Tuning a minibinder against a Salmonella enterica GIY-YIG nuclease family protein

Target sequence: MGLINELVYIIFMVMNVRFARTTGEKTYFNYIILCGGIIKIGRTANVNARLSELSFRLGIGCTLYSLFSYPSRQIACIAEKKAHEILKPYQTLPFNLKFGGSSEFFNVEPSIALSALAFTGGDIIYQHY

Starting binder sequence: SKMLERQIDALIMEIRDILVGAGMSEGAAEAIASNLAEMYELLDTEEEAKEFKSAAQEVIRRLRAAVKKHDAENN

The two are predicted to dock like this:
Amino acid sequence: MGLINELVYIIFMVMNVRFARTTGEKTYFNYIILCGGIIKIGRTANVNARLSELSFRLGIGCTLYSLFSYPSRQIACIAEKKAHEILKPYQTLPFNLKFGGSSEFFNVEPSIALSALAFTGGDIIYQHY
Amino acid sequence: SKMLERQIDALIMEIRDILVGAGMSEGAAEAIASNLAEMYELLDTEEEAKEFKSAAQEVIRRLRAAVKKHDAENN
Repeated sequence: MGLINELVYIIFMVMNVRFARTTGEKTYFNYIILCGGIIKIGRTANVNARLSELSFRLGIGCTLYSLFSYPSRQIACIAEKKAHEILKPYQTLPFNLKFGGSSEFFNVEPSIALSALAFTGGDIIYQHY
Repeated sequence: SKMLERQIDALIMEIRDILVGAGMSEGAAEAIASNLAEMYELLDTEEEAKEFKSAAQEVIRRLRAAVKKHDAENN
């Protein structure tokens, strides 16, 4: 694990687990999806449908890297926005395409994106092995 | 309290500075600092604020140790 990834992970393990946890059982999800050499961070109620939609739109096989659950849509929205803010310096236009959601792609190692999204709270329920 | 709030702000700034010093972009480090400040603003009690301060101090100790170890391994 690189130094920066380790530092962000330390912050997550000490701070986010203690102070950004969710309290509900209702689920709404934020995802990290691998699309070739870049990643997308987004929000969904249905991960399989979203994966299929992205793979079709981009014409490539996209795979789920991680998935976080949240007690409400609004909490998931806030977490998504914060993760995008953290990752803004890595923002990239996928294959030079503009479409709804094209601003939510990042040229960054998936582990950094994982740490950024985890930093915003939520329960990790899937991690690519 | 105002003193506790100042202390927490200083700790968050120190975390941001460590991240930048380790090579993180200023924008990304600032976003992390802003998130920490927001977590603090959502706390309800002075007891929670004191726990936040202790956790931030622990974070700084662990960040500095990780940087020091990395520097030793590369020299």

The 75-residue binder had three helices and began against a largely hydrophobic, helical stretch near the target's N-terminus. Binder I15, L19, I32, V59 and L63 gathered around target I11, while binder F52 and A55 lay against target M15 and F19. All structures and binding effects described here came from calculation, not experiment. Each mutant was made from the best binder so far, called the reference, and compared with it.

The predicted affinity conferred by D9F and A37F far exceeded that of the starting binder. Neither original residue had a steady contact. In a shifted pose, F9 on helix 1 packed against target S52, E53 and F56, and F37 on helix 2 against target E53 and R57. Binder E30 also gained a salt bridge to that arginine. Aromatic rings can cover both another ring and the aliphatic stems of charged residues, so the added packing probably explained the gain, though the share of each mutation was unknown. This mutant became the reference.

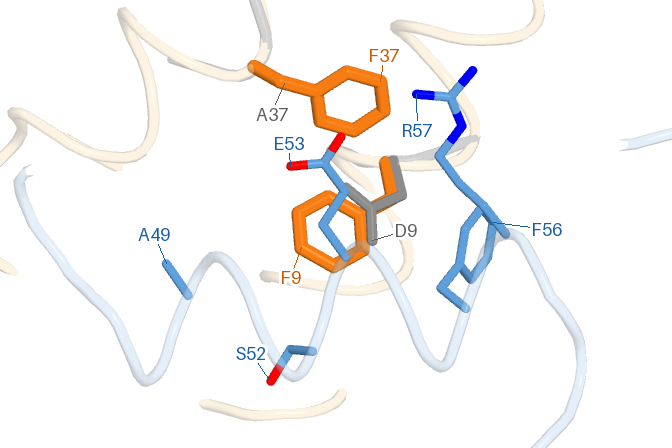
D9F and A37F beside target S52, E53, F56 and R57, with the old binder laid onto the new pose, old side chains in gray, new ones in orange and target residues in blue. These views use one predicted model apiece and draw its polar contacts as dashes; a bond that most other predictions lack is treated as absent in the text.

The combination G27E, E30D and A31E left the modelled hold on the target neither clearly tighter nor looser. Binder positions 27 and 31, on helix 2, made no steady contact before or after. The shorter D30 kept the salt bridge to target R57 and added a hydrogen bond to the backbone of target G100. Either acid seemed to serve here, and the reference was retained.

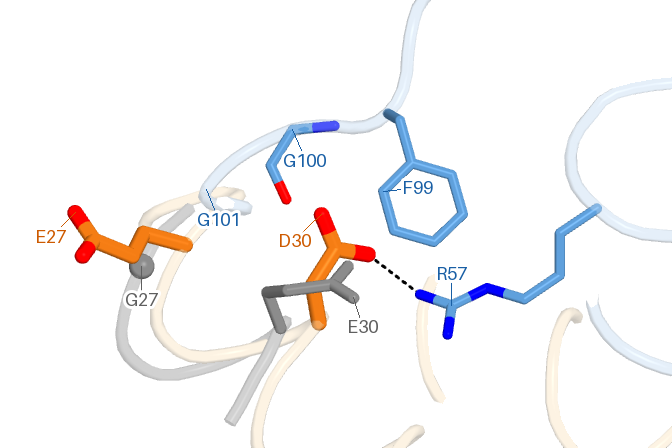
E30D and G27E, shown with target R57, F99 and G100.

In the E38F, L42F mutant, predicted recognition of the target was far poorer than in the reference. Binder E38 had formed salt bridges with target R43 and R73 and a hydrogen bond with Y28, whereas F38 merely packed against R73. Binder F42 exchanged leucine's contact with target K26 for T23, Y28 and A45. Removing an acid from between two arginines was a plausible cost, but the second ring may also have contributed.

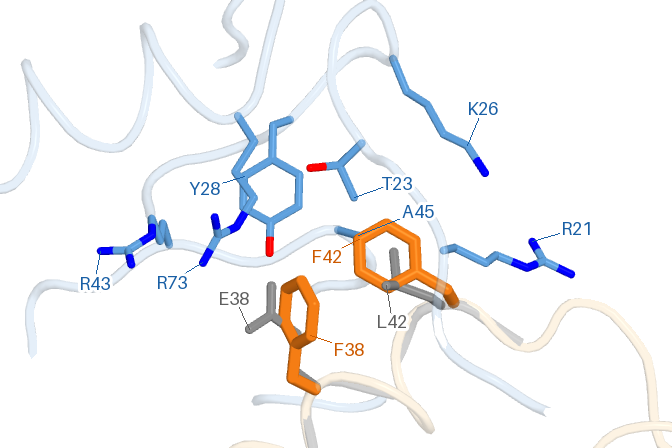
L42F and E38F among target R21, Y28, R43, A45 and R73.

Bearing R6Q and E30P, the binder was predicted to bind less strongly. Binder R6 had only grazed target F56, and Q6 made no steady contact. P30 gave up the salt bridge to target R57 for a faint touch on G100. The missing charge was a likely cause, and proline, which lacks a backbone amide hydrogen, may also have disturbed helix 2.

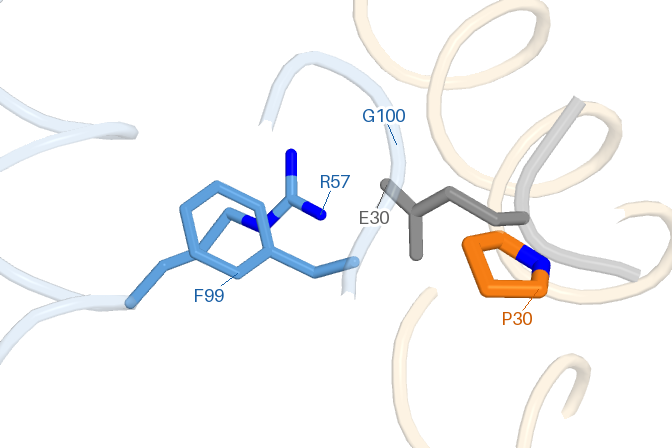
E30P near target R57, F99 and G100.

The binder carrying G23F, F52Y and R62Y was expected to stick far worse than the reference. Binder F23, in a loop, reached target L3 and L7, and Y62 added L7 to its contact with target I10. However, binder Y52 kept only target M15, letting go of F19. Binder I15, L19 and A55 also lost hydrophobic contacts, suggesting that the new rings came at the expense of the existing fit.

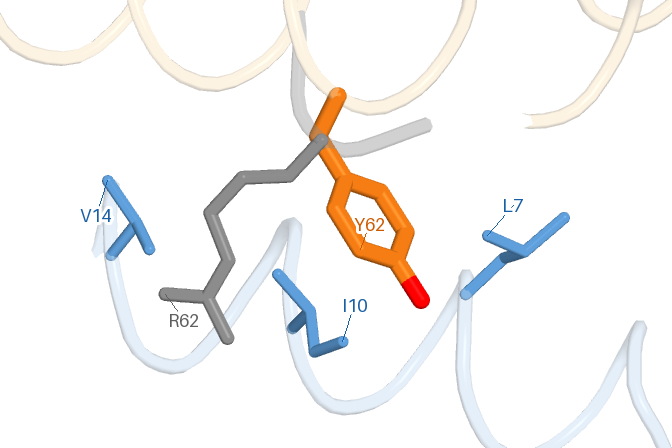
R62Y beside target L7, I10 and V14.

The computed affinity conferred by E5Q, L42F and V67I trailed that of the reference by a wide margin. Binder Q5 preserved a hydrogen bond to target S52, and I67 packed on target L3 and L7 as valine had. Binder F42 again met target T23, Y28 and A45, this time leaving both R21 and K26, and binder I15 lost target I11. Suspicion fell on F42, although the contacts did not clearly explain so large a drop.

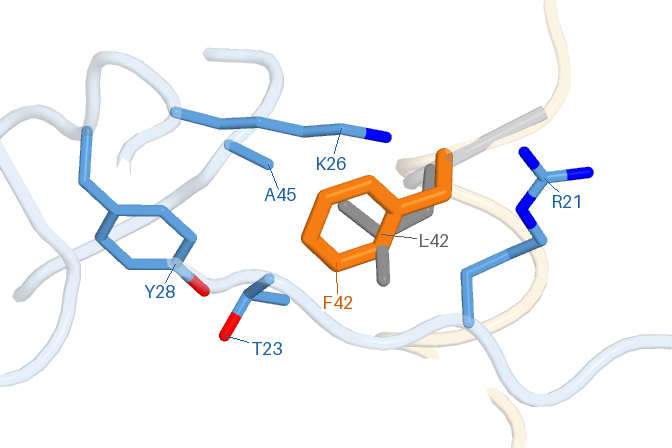
L42F with target R21, T23, K26, Y28 and A45.

Together, R6K, L42G and L63Q loosened the predicted hold. Binder K6 had no steady contact, and G42 gave up the packing on target R21 and K26. On helix 3, Q63 hydrogen-bonded to the backbone of target L7 but no longer reached I11. Lost packing probably mattered, as might glycine's weak tendency to form helix.

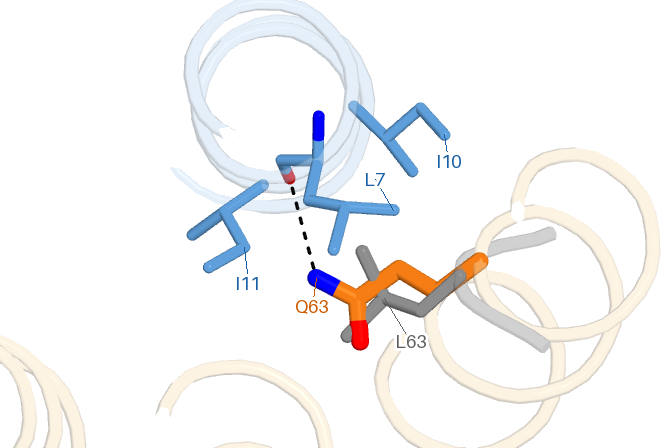
L63Q facing target L7, I10 and I11.

In the E41M, E51K, L63Y mutant, modelled recognition was about equal to that of the reference. Binder E41 had hydrogen-bonded to target T44 and paired with R50, while lying near the like charge of E53. M41 instead packed along target N46, A49, R50 and E53, and binder E38 took up a salt bridge to R50. Binder K51 only brushed target F19, where glutamate had packed, and Y63 hydrogen-bonded to the backbone of target L7 while losing I11. Gains and losses may have cancelled, and the reference stayed.

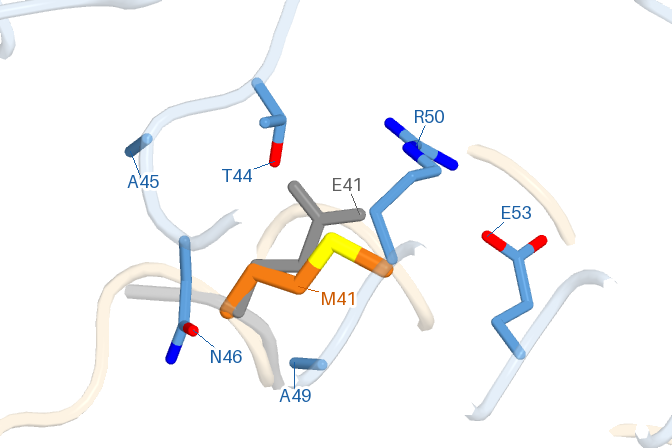
E41M among target T44, N46, A49, R50 and E53.

With R6Y, L43I and E48Y, the binder was computed to bind less strongly. Binder Y6 packed more fully on target F56, and I43, in a loop, did the same on target F19. Binder Y48, however, traded a salt bridge with target R21 for a glancing contact with F19. The extra packing apparently did not repay the loss of that charge pair and of the hydrogen bond from binder E38 to target Y28.

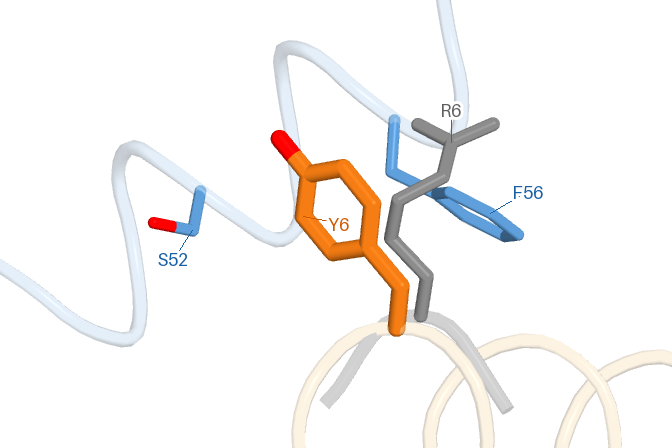
R6Y next to target S52 and F56.

The binder bearing E41Q, F52L and L63F was predicted to adhere far worse than the reference. Binder Q41 retained none of glutamate's contacts and, unlike methionine, supplied no packing in their place. Binder L52 lost target F19, while F63 kept all of leucine's partners. The pose shifted, and binder F9 came away from target S52 and E53. Changes at positions 41 and 52 thus seemed the likelier causes.

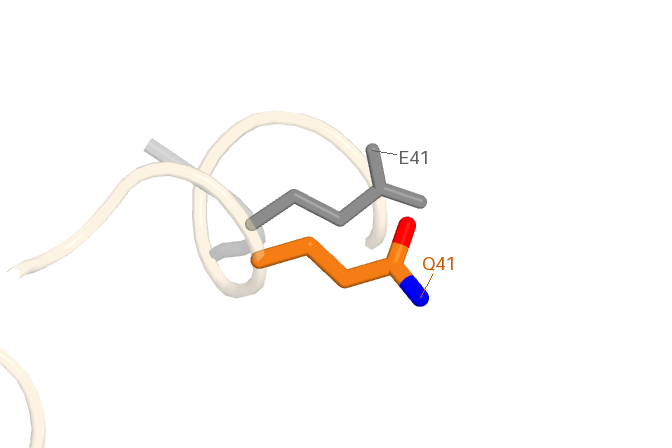
E41Q, with the old binder laid onto the new pose and no target residue close enough to draw.

The affinity predicted for F37M with A66I fell short of the reference. Binder M37 packed on target A49 and E53, where the ring had covered E53 and R57. On helix 3, I66 turned alanine's faint contacts into packing on target E6, L7 and I10. A flexible methionine may have been a poor substitute for a broad ring, though crowding by I66 could not be excluded.

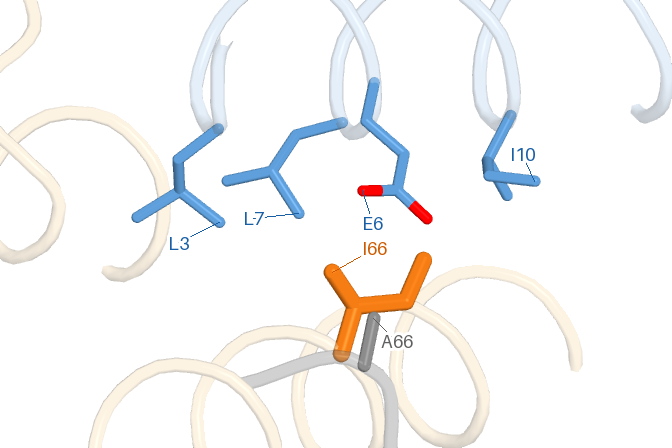
A66I against target L3, E6, L7 and I10.

The effect of F9Y and R62M was a looser modelled grip. Binder M62 packed on target I10 just as arginine had. Binder Y9 gained a hydrogen bond to the backbone of target A49 and stayed on S52, but lost E53 and F56. Satisfying the new hydroxyl may have drawn the ring away from its better packing.

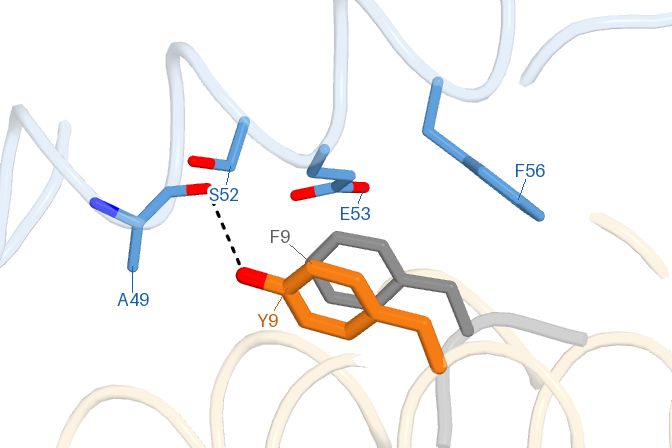
F9Y with target A49, S52, E53 and F56.

In the E30Q, F37H mutant, computed recognition was much poorer than in the reference. Neither new residue made a steady contact, so the salt bridge to target R57 and the packing on E53 and R57 disappeared together. The pose shifted, and binder F9 lost target S52 and E53. Although similar in shape to the residues they replaced, glutamine lacked the charge and histidine was more polar, which probably left this patch poorly anchored.

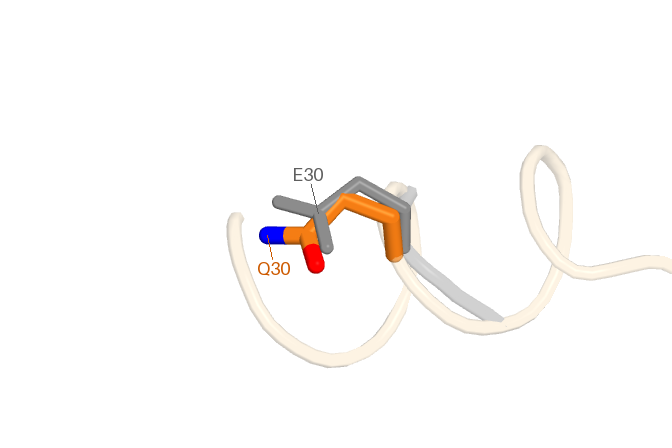
E30Q, with the old binder laid onto the new pose and no target residue near enough to be shown.

Bearing E51W and V59F on helix 3, the binder was expected to bind far less strongly. Binder W51 lay on target V14 and R18 instead of F19, and F59 on target I10 and V14 instead of V14 and M15. Contacts also vanished from binder I15, E38 and M39, on the other helices. The larger residues may have been too bulky for an already close fit.

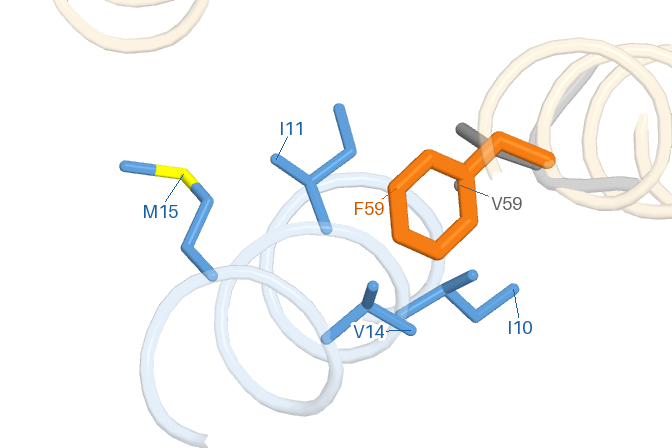
V59F opposite target I10, I11, V14 and M15.

The binder with E41S, F52V and A55T was modelled as sticking much worse than the reference. Binder S41 lost its hold on target T44 and R50, making only a backbone hydrogen bond to N46. Binder V52 made no steady contact, and T55 gained a hydrogen bond to target R18 but left F19. Every replacement of binder F52 had now lost target F19 and accompanied a large decline, which implicated that ring pairing without isolating it.

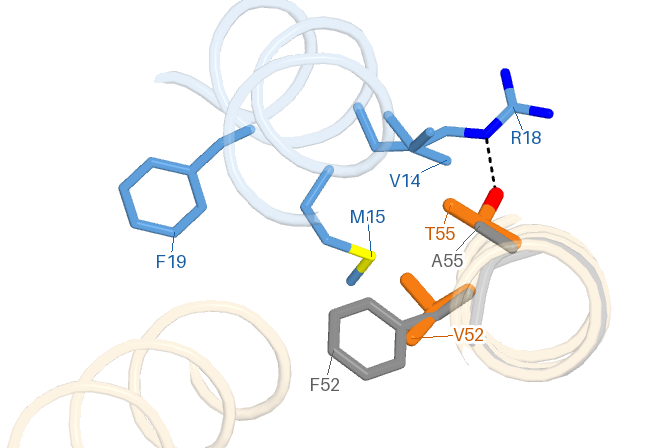
A55T and F52V near target V14, M15, R18 and F19.

The predicted affinity conferred by S34D, L36V and I60V exceeded that of the reference. On helix 2, S34 had made no steady contact, whereas D34 formed a salt bridge with target R50. Binder V36 only skimmed target I11 and M15, where leucine had packed on M15, and position 60 remained out of contact. Elsewhere, binder M13 gained target F56, binder R16 gained target F99, and binder F37 moved from target R57 toward A49. The new salt bridge was the most direct explanation, though the smaller side chains may have helped the helices settle. All three mutations passed into the new reference.

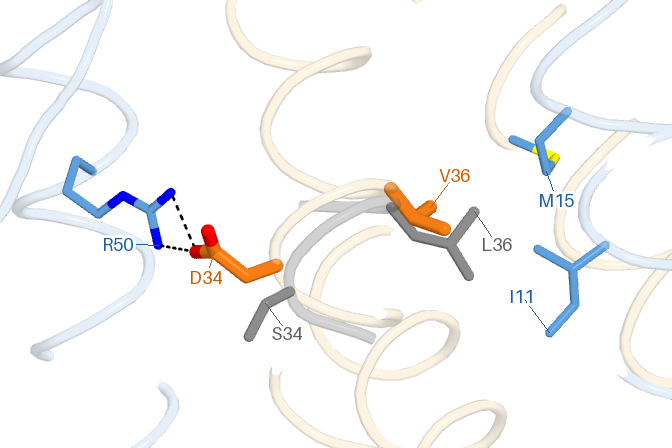
L36V and S34D with target I11, M15 and R50.

Introducing L42F, V60I and A72E loosened the computed hold relative to this reference. Binder positions 60 and 72 had no steady contacts either way. F42 kept the backbone hydrogen bond and packing with target R21 but exchanged K26 for Y28 and A45, while binder E38 lost its salt bridge to target R43. Every mutant containing L42F had declined, suggesting a poor fit for the ring, although it was never tested alone.

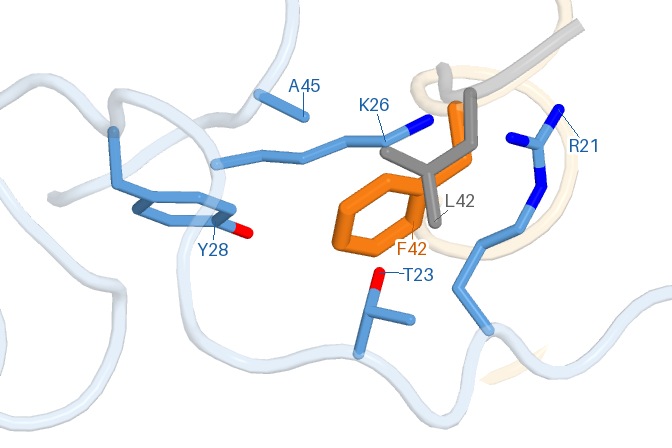
L42F beside target R21, K26, Y28 and A45.

The best design therefore carried D9F, S34D, L36V, A37F and I60V. It was predicted to bind far better than the starting binder, with a confidently modelled interface.

Final binder sequence: SKMLERQIFALIMEIRDILVGAGMSEGAAEAIADNVFEMYELLDTEEEAKEFKSAAQEVVRRLRAAVKKHDAENN

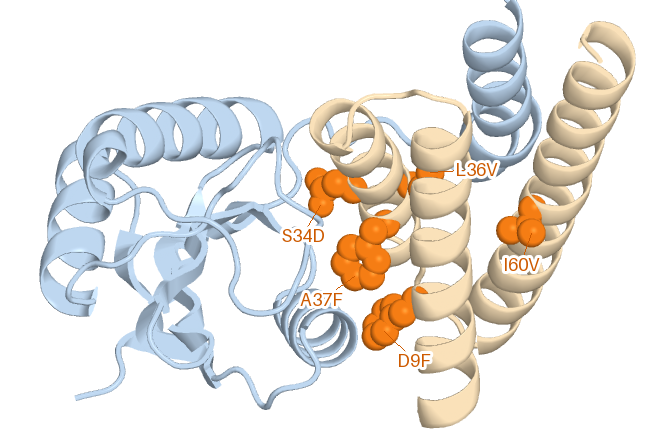
The whole final complex, with the target in pale blue, the binder in pale orange and the side chains that differ from the start as orange spheres.

The predictions favored a binder that covered two hydrophobic surfaces. Along target L7, I10, I11, V14, M15 and F19, they favored mostly aliphatic residues at binder positions 15, 19, 32, 55, 59 and 63, with phenylalanine at 52. On the target helix running from A49 to R57, they favored phenylalanines at binder positions 9 and 37. The target's arginines were best met by acids: binder 30 for R57, 34 and 41 for R50, 38 for R43 and R73, and 48 for R21. Aspartate appeared acceptable at binder 30 and methionine at 41, while leucine was preferred at 42.

The predictions generally disfavored removing those acids, replacing the phenylalanines even with close relatives, and adding rings at binder 42 or 59. Because mutations always came in groups, these preferences remained inferences, but new contacts were seldom predicted to help when established ones were given up to make them.